Biochemist: What surface does this minibinder cover on its target, a GreA/GreB C-terminal domain-containing protein from Burkholderiaceae?

The target is: MRKTIFLTRAHVERLNSLVVDQALPTHKRQSLREIIDQAIVCTHTSLPAKAITLHTPFLCIEAQHREHLLWRIVYPEDADYRQGKLSILSPAGMALFGLHEGQHVRVAVPESLNFLEITVEEVLEPERIH

The starting binder is: GFEREARRLTAEMERAETEAELTAIYEAALPLAARARRRRRFVPPRVRRQISRLVRALEIRLIFRND

This is the structural model for those sequences.
Amino acid sequence: MRKTIFLTRAHVERLNSLVVDQALPTHKRQSLREIIDQAIVCTHTSLPAKAITLHTPFLCIEAQHREHLLWRIVYPEDADYRQGKLSILSPAGMALFGLHEGQHVRVAVPESLNFLEITVEEVLEPERIH
Amino acid sequence: GFEREARRLTAEMERAETEAELTAIYEAALPLAARARRRRRFVPPRVRRQISRLVRALEIRLIFRND
């Protein structure tokens, strides 16, 4: 099932600052541009309540080991593996961004032929969005 | 044996600081898992699960990385 990505104007503005950041690898900037180009731009109140967007906590499960993971996608400067803060530029961050509850994605493991299948179990309500 | 090598690789994973270190550990863990699968009749289920958890932990750390 293909994902539909919704972004606010503020999201687009901030993500575009990464797209033009020449310190970032070209392939990451291009992938991010594709996300922005595919997105439906909407107001914050029009964002789907159960879709993964920036700073939204979500529970997911890895299919093979069926362990629950509490993550959220953040801008790269806020990334922190120990707190489950997943950079939007990471392989998992790009793959999971925009998914809804019940959707799944295969995430390629870097430098490997292996994939992890991650299912979005629950998208939680953010208490504060940054 | 299998359990000792799994413990060694787990300790290496816990102290790894770079994607290159994690990749090297992952490249060692995959053959270990393959050998344990081929010899599953001789490897206790507990050790097979330990090896599976190691491989999964490495894969999650690798998809999380944002160098």

Structural biologist: It covers largely hydrophobic side chains on the target's strands, plus neighbouring loops, mainly with its third helix. The structures and all effects on binding are computed, with nothing measured.

Biochemist: The start is our reference until a step improves on it. What about binder Ser52 to Pro, where the third helix grazes target His65?

Structural biologist: The swap is predicted to be neutral. Proline still grazes His65 and seems tolerated despite its tendency to disrupt helices.

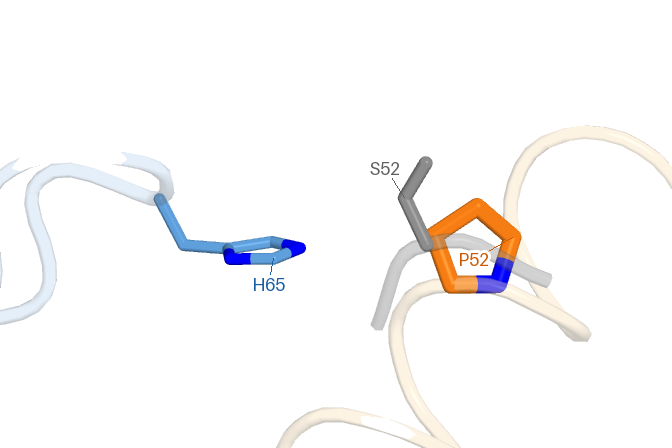
Ser52 to Pro, with the old side chain gray, the new one orange and target His65 blue. Only one of the repeated predictions is pictured each time, with dashes for its possible hydrogen bonds; a bond that most other predictions lack is treated as absent in the text.

Biochemist: And Ser52 to Leu, beside the same histidine?

Structural biologist: Predicted binding is unchanged, so serine stays. Leucine finds no lasting partner, suggesting that extra bulk has little to offer here.

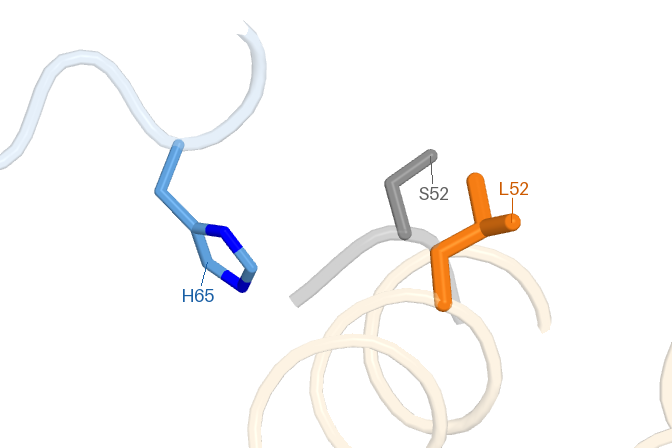
Ser52 to Leu, with target His65.

Biochemist: Further along, binder Ile60 lightly touches target Leu69, Trp71 and Leu116. What does Ile60 to Val do?

Structural biologist: It comes out level, and isoleucine stays. Valine brushes target Trp71, Tyr81 and Leu116, so a smaller hydrophobic residue apparently suffices.

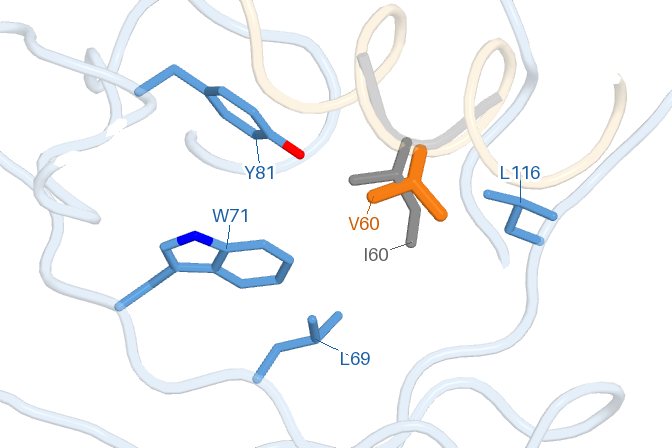
Ile60 to Val, with target Leu69, Trp71, Tyr81 and Leu116.

Biochemist: What about Tyr26 to Gln together with Ile63 to Met?

Structural biologist: Tyr26, in the binder's second helix, contacts target Val109 and hydrogen-bonds to Ser112 and Asn114. Ile63, in the third, nestles against target Ala92, Val107, Val109 and Leu116, with a backbone hydrogen bond to Ala92. The pair is predicted to weaken binding greatly and is dropped. The binder can no longer be placed reliably, and neither swap can be blamed alone.

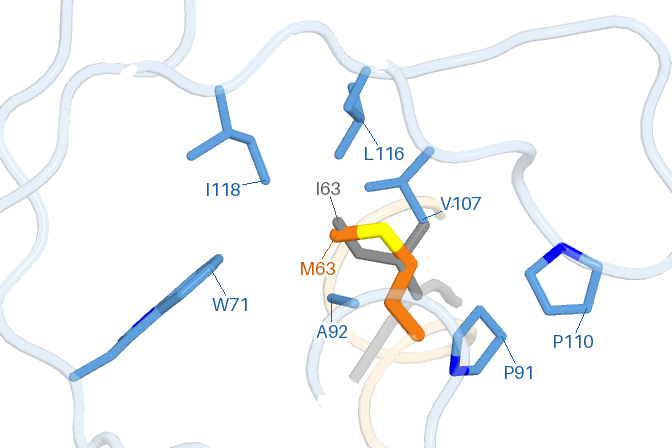
Ile63 to Met, with target residues including Ala92, Val107 and Leu116.

Biochemist: Binder Phe64 ends the third helix against target Trp71, Tyr81, Gly84 and Leu86. How does Phe64 to Thr fare?

Structural biologist: The modelled interaction gets stronger, making this the reference. Threonine keeps only Trp71 and Leu86, and binder Tyr26 loses its bond to target Ser112. Perhaps the ring fits awkwardly, but the contacts don't explain the gain.

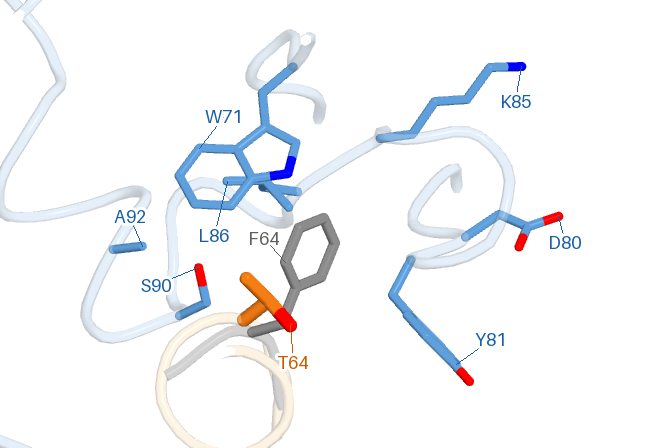
Phe64 to Thr, with target residues including Trp71, Tyr81 and Leu86.

Biochemist: In the binder's tail, Asn66 touches target Ser87 and hydrogen-bonds to Pro76's backbone, while Asp67 grazes target Lys28. What of Asn66 to Met with Asp67 to Tyr?

Structural biologist: Together they are predicted to be neutral, and neither is kept. Methionine meets target Pro91; tyrosine meets Leu24, Pro25 and Leu89, with a backbone hydrogen bond to Ser87. The new packing may merely offset what is lost.

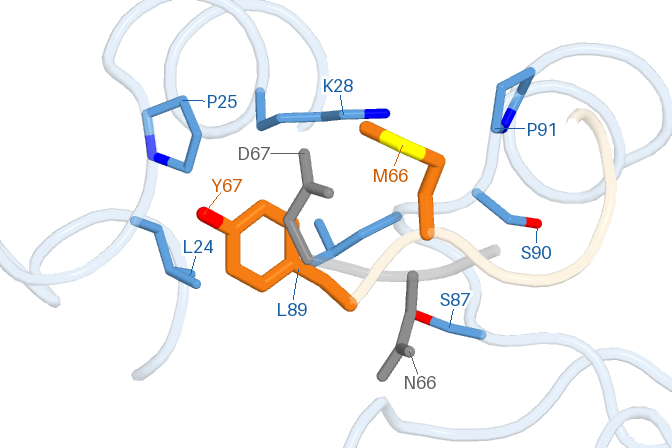
Asn66 to Met and Asp67 to Tyr, with target residues including Leu24, Pro25, Leu89 and Pro91.

Biochemist: And binder Ile60 to Asn, where isoleucine now skims target Glu67, Leu69, Trp71 and Leu116?

Structural biologist: Predicted binding is much weaker, so isoleucine remains. Asparagine retains only a faint contact with Leu116. Since valine is tolerated, the likely cost is putting a polar amide in mostly hydrophobic surroundings.

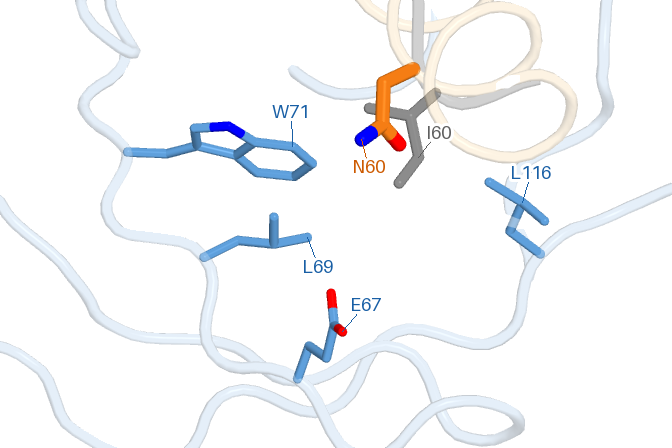
Ile60 to Asn, with target Glu67, Leu69, Trp71 and Leu116.

Biochemist: Binder Arg53, in the third helix, has no consistent target partner. What happens with Arg53 to Glu?

Structural biologist: The prediction hardly moves, and arginine stays. Glutamate finds no partner either, which probably explains why reversing the charge matters so little.

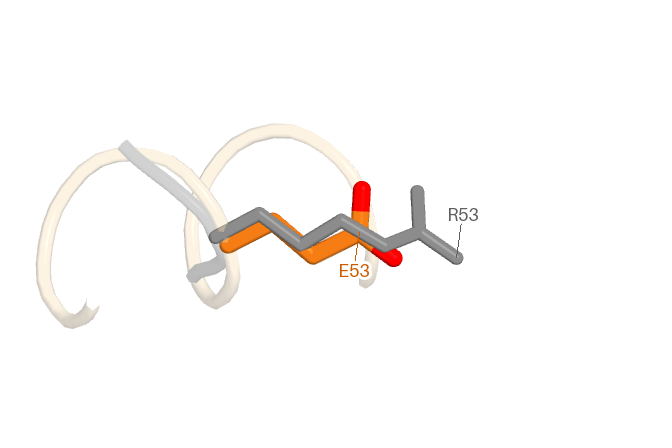
Arg53 to Glu, with no target residue near enough to draw.

Biochemist: What about Glu19 to Met, where the binder's second helix just reaches target Pro110?

Structural biologist: It comes out ahead in the prediction and becomes the reference. Methionine rests against Pro110, whose ring plausibly prefers a nonpolar chain to a carboxylate. Other shifts may contribute: binder Arg65 replaces Arg61 in hydrogen-bonding to target Tyr81, and binder Asn66 bonds to target Lys28.

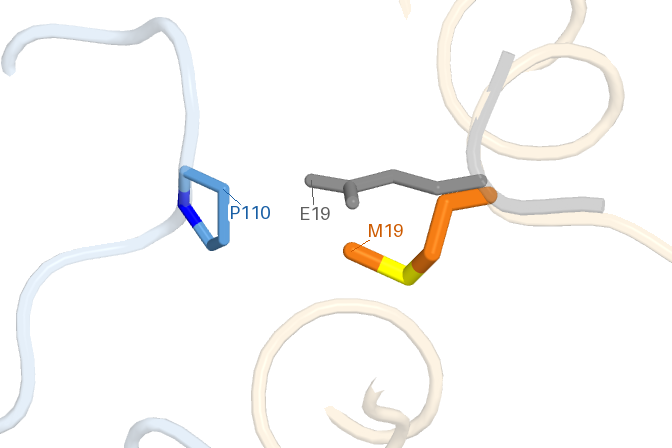
Glu19 to Met, with target Pro110.

Biochemist: And Pro31 to Gly, in the same helix but without lasting target contact?

Structural biologist: Predicted binding holds steady, so proline is retained. Glycine also makes no regular contact, as expected outside the interface.

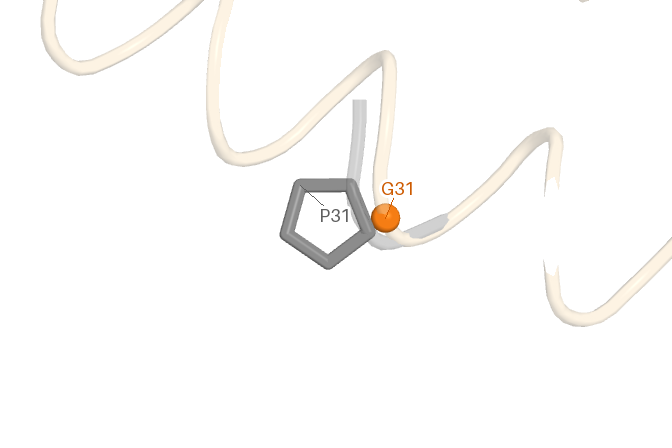
Pro31 to Gly, with no target residue near enough to draw.

Biochemist: Its neighbour Leu30 brushes target Asn114. What does Leu30 to Gln bring?

Structural biologist: A tie in the prediction, leaving the reference as it is. Glutamine hydrogen-bonds to Asn114, perhaps only replacing bonds both would make with water.

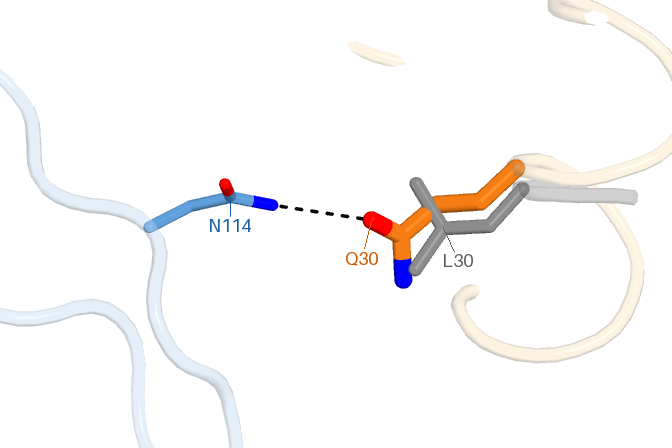
Leu30 to Gln, with target Asn114.

Biochemist: How about binder Ile63 to Tyr, amid target Ala92, Val107, Val109 and Leu116?

Structural biologist: That is predicted to be strongly deleterious and is discarded. No dependable bound arrangement emerges, so I can only infer that the ring is too large for this site.

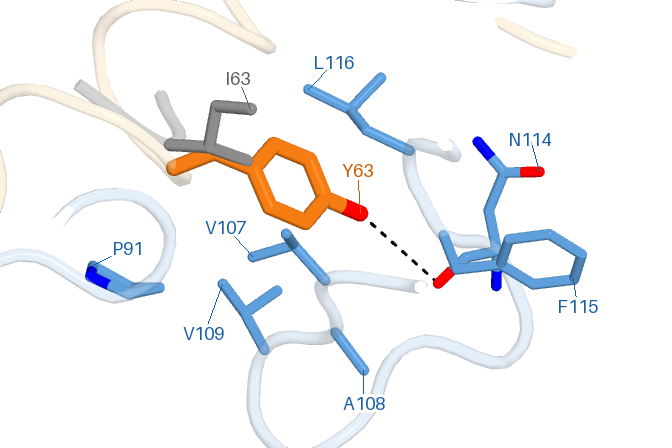
Ile63 to Tyr, with target residues including Val107, Val109 and Leu116.

Biochemist: Binder Met19 lies against target Pro110, while Asn66 bonds to target Lys28 and touches Leu89 and Ser90. What about Met19 to Lys with Asn66 to Asp?

Structural biologist: This step is predicted to strengthen binding, and both swaps enter the reference. Lysine only grazes Pro110. Aspartate hydrogen-bonds to target Ser87, makes a backbone hydrogen bond with Lys28 and sits against Ser87, Leu89 and Ser90. Binder Tyr26 also regains target Ser112. An acid near Lys28 plausibly helps, but neither swap is isolated.

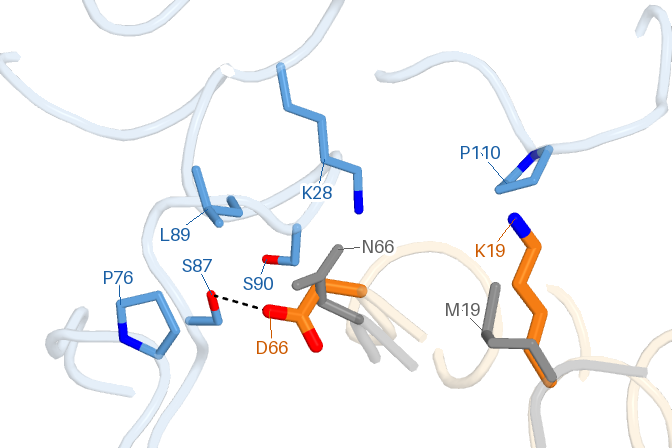
Met19 to Lys and Asn66 to Asp, with target residues including Lys28, Ser87 and Pro110.

Biochemist: With Asp66 so placed, and binder Arg53 now brushing target His65, what of Arg53 to Glu plus Asp66 to Pro?

Structural biologist: The modelled interaction gets weaker, so neither is kept. Glutamate has no stable partner; proline holds target Lys28 and Leu89 but loses Ser87 and Ser90. I suspect the proline, since Arg53 to Glu alone is neutral, though on an earlier reference.

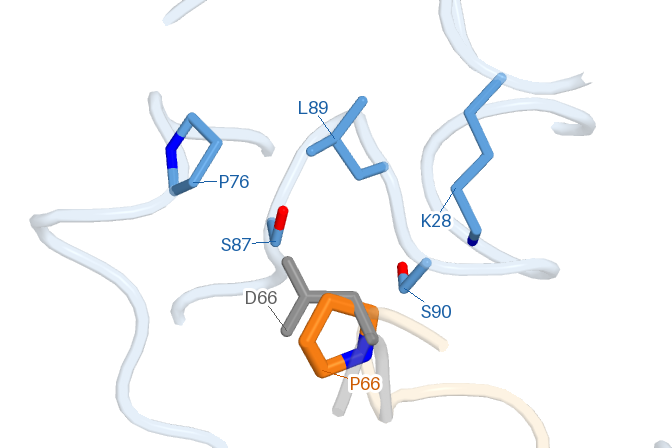
Asp66 to Pro, with target residues including Lys28, Ser87, Leu89 and Ser90.

Biochemist: Binder Leu30 still skims target Asn114. How does Leu30 to Gln do on this reference?

Structural biologist: Again it is predicted to be neutral and is left out. This time glutamine merely brushes Asn114, suggesting that its earlier hydrogen bond is marginal.

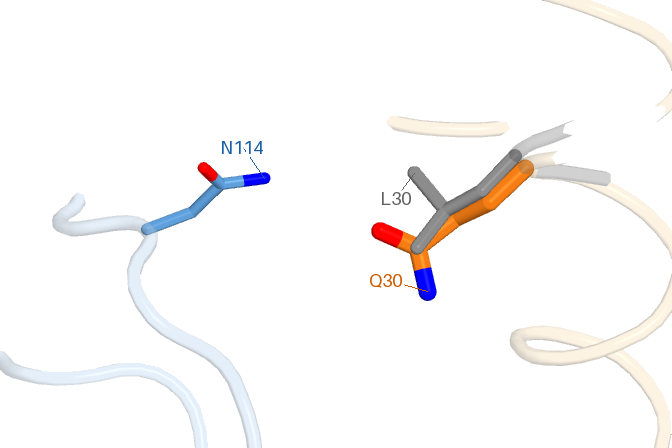
Leu30 to Gln, beside target Asn114.

Biochemist: In the third helix, Glu59 lies against target Val109 and Leu116 and hydrogen-bonds to Asn114. What follows from Glu59 to Val?

Structural biologist: It falls far behind in the prediction, so glutamate stays. Valine keeps the hydrophobic contacts but loses the hydrogen bond, and binder Tyr26 loses target Ser112. Glutamate's reach and polar tip may both matter.

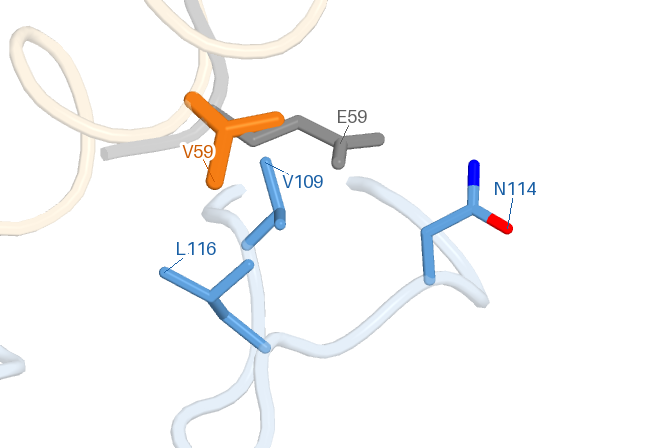
Glu59 to Val, with target Val109, Asn114 and Leu116.

Biochemist: A turn away, binder Arg56 contacts target Glu62, Gln64, His65 and Leu116, with a salt bridge to Glu62 and a hydrogen bond to Gln64. And Arg56 to Val?

Structural biologist: Predicted binding is stronger, and this becomes the reference. Valine fits against Glu62, Gln64 and His65, and binder Ser52 gains a hydrogen bond to Gln64. A compact residue may let that target loop settle better. The salt bridge goes, as do binder Tyr26's bond to Ser112 and Glu59's to Asn114, so those hydrogen bonds alone probably don't explain the previous step.

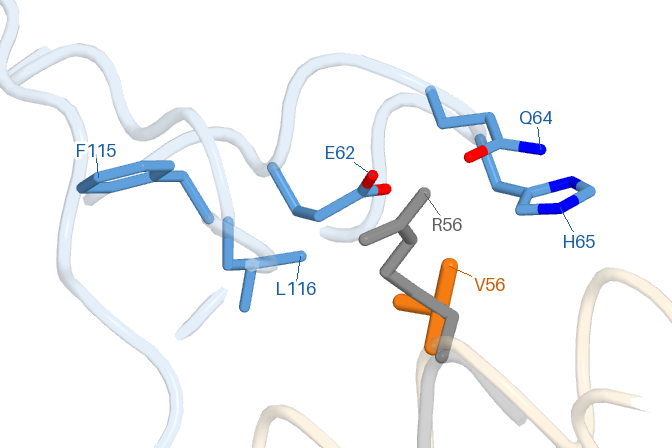
Arg56 to Val, with target residues including Glu62, Gln64 and His65.

Biochemist: What about binder Ile63 to Lys, where isoleucine now contacts target Ala92, Val107 and Val109?

Structural biologist: The modelled interaction gets far weaker, and isoleucine is kept. Lysine preserves the backbone bond to Ala92, bonds to target Ala108's backbone and touches Pro91, Val107, Val109 and Leu116, while binder Tyr26 loses its bond to Asn114. Burying a charge probably costs more than the added contacts return.

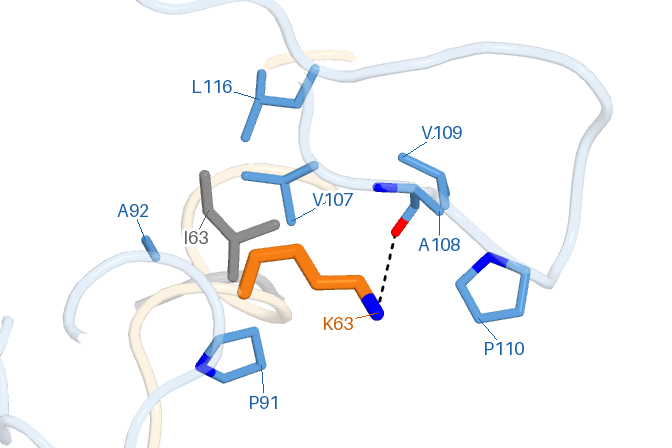
Ile63 to Lys, with target residues including Ala92, Val107, Ala108 and Val109.

Biochemist: Which design is best overall?

Structural biologist: The one carrying Glu19 to Lys, Arg56 to Val, Phe64 to Thr and Asn66 to Asp. Its interface is confidently modelled, and predicted binding is far stronger than at the start.

Its sequence is: GFEREARRLTAEMERAETKAELTAIYEAALPLAARARRRRRFVPPRVRRQISRLVVALEIRLITRDD

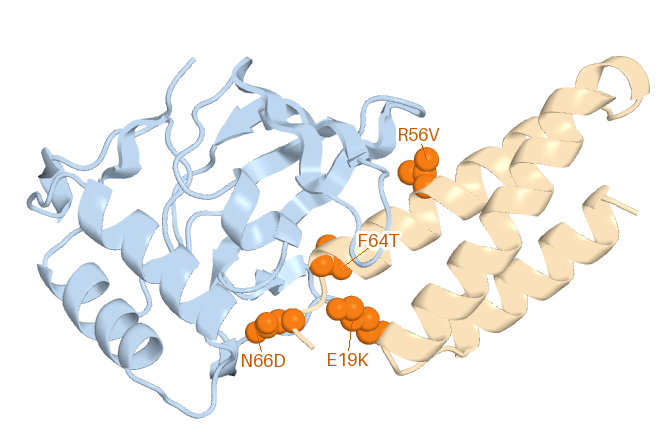
The final complex, with the target pale blue, the binder pale orange and side chains that differ from the start as orange spheres.

Biochemist: So what does this target want from a binder?

Structural biologist: The predictions favor a third helix with isoleucine at 63 against target Ala92, Val107 and Val109, glutamate at 59 across Val109 and Leu116, and isoleucine or valine at 60. Compact residues do well on either side: valine at 56 by target Gln64 and His65, and threonine at 64 by Trp71 and Leu86. Binder Tyr26 bonds to target Asn114, though its own contribution is never isolated. In the tail, Arg65 holds target Tyr81, while Asp66, favored jointly with Lys19, ends up hydrogen-bonded to target Ser87 and salt-bridged to Lys28.

The predictions argue against tyrosine or lysine at binder position 63, asparagine at 60, valine at 59 and probably proline at 66. They also suggest that matching the local chemistry matters more than simply adding contacts.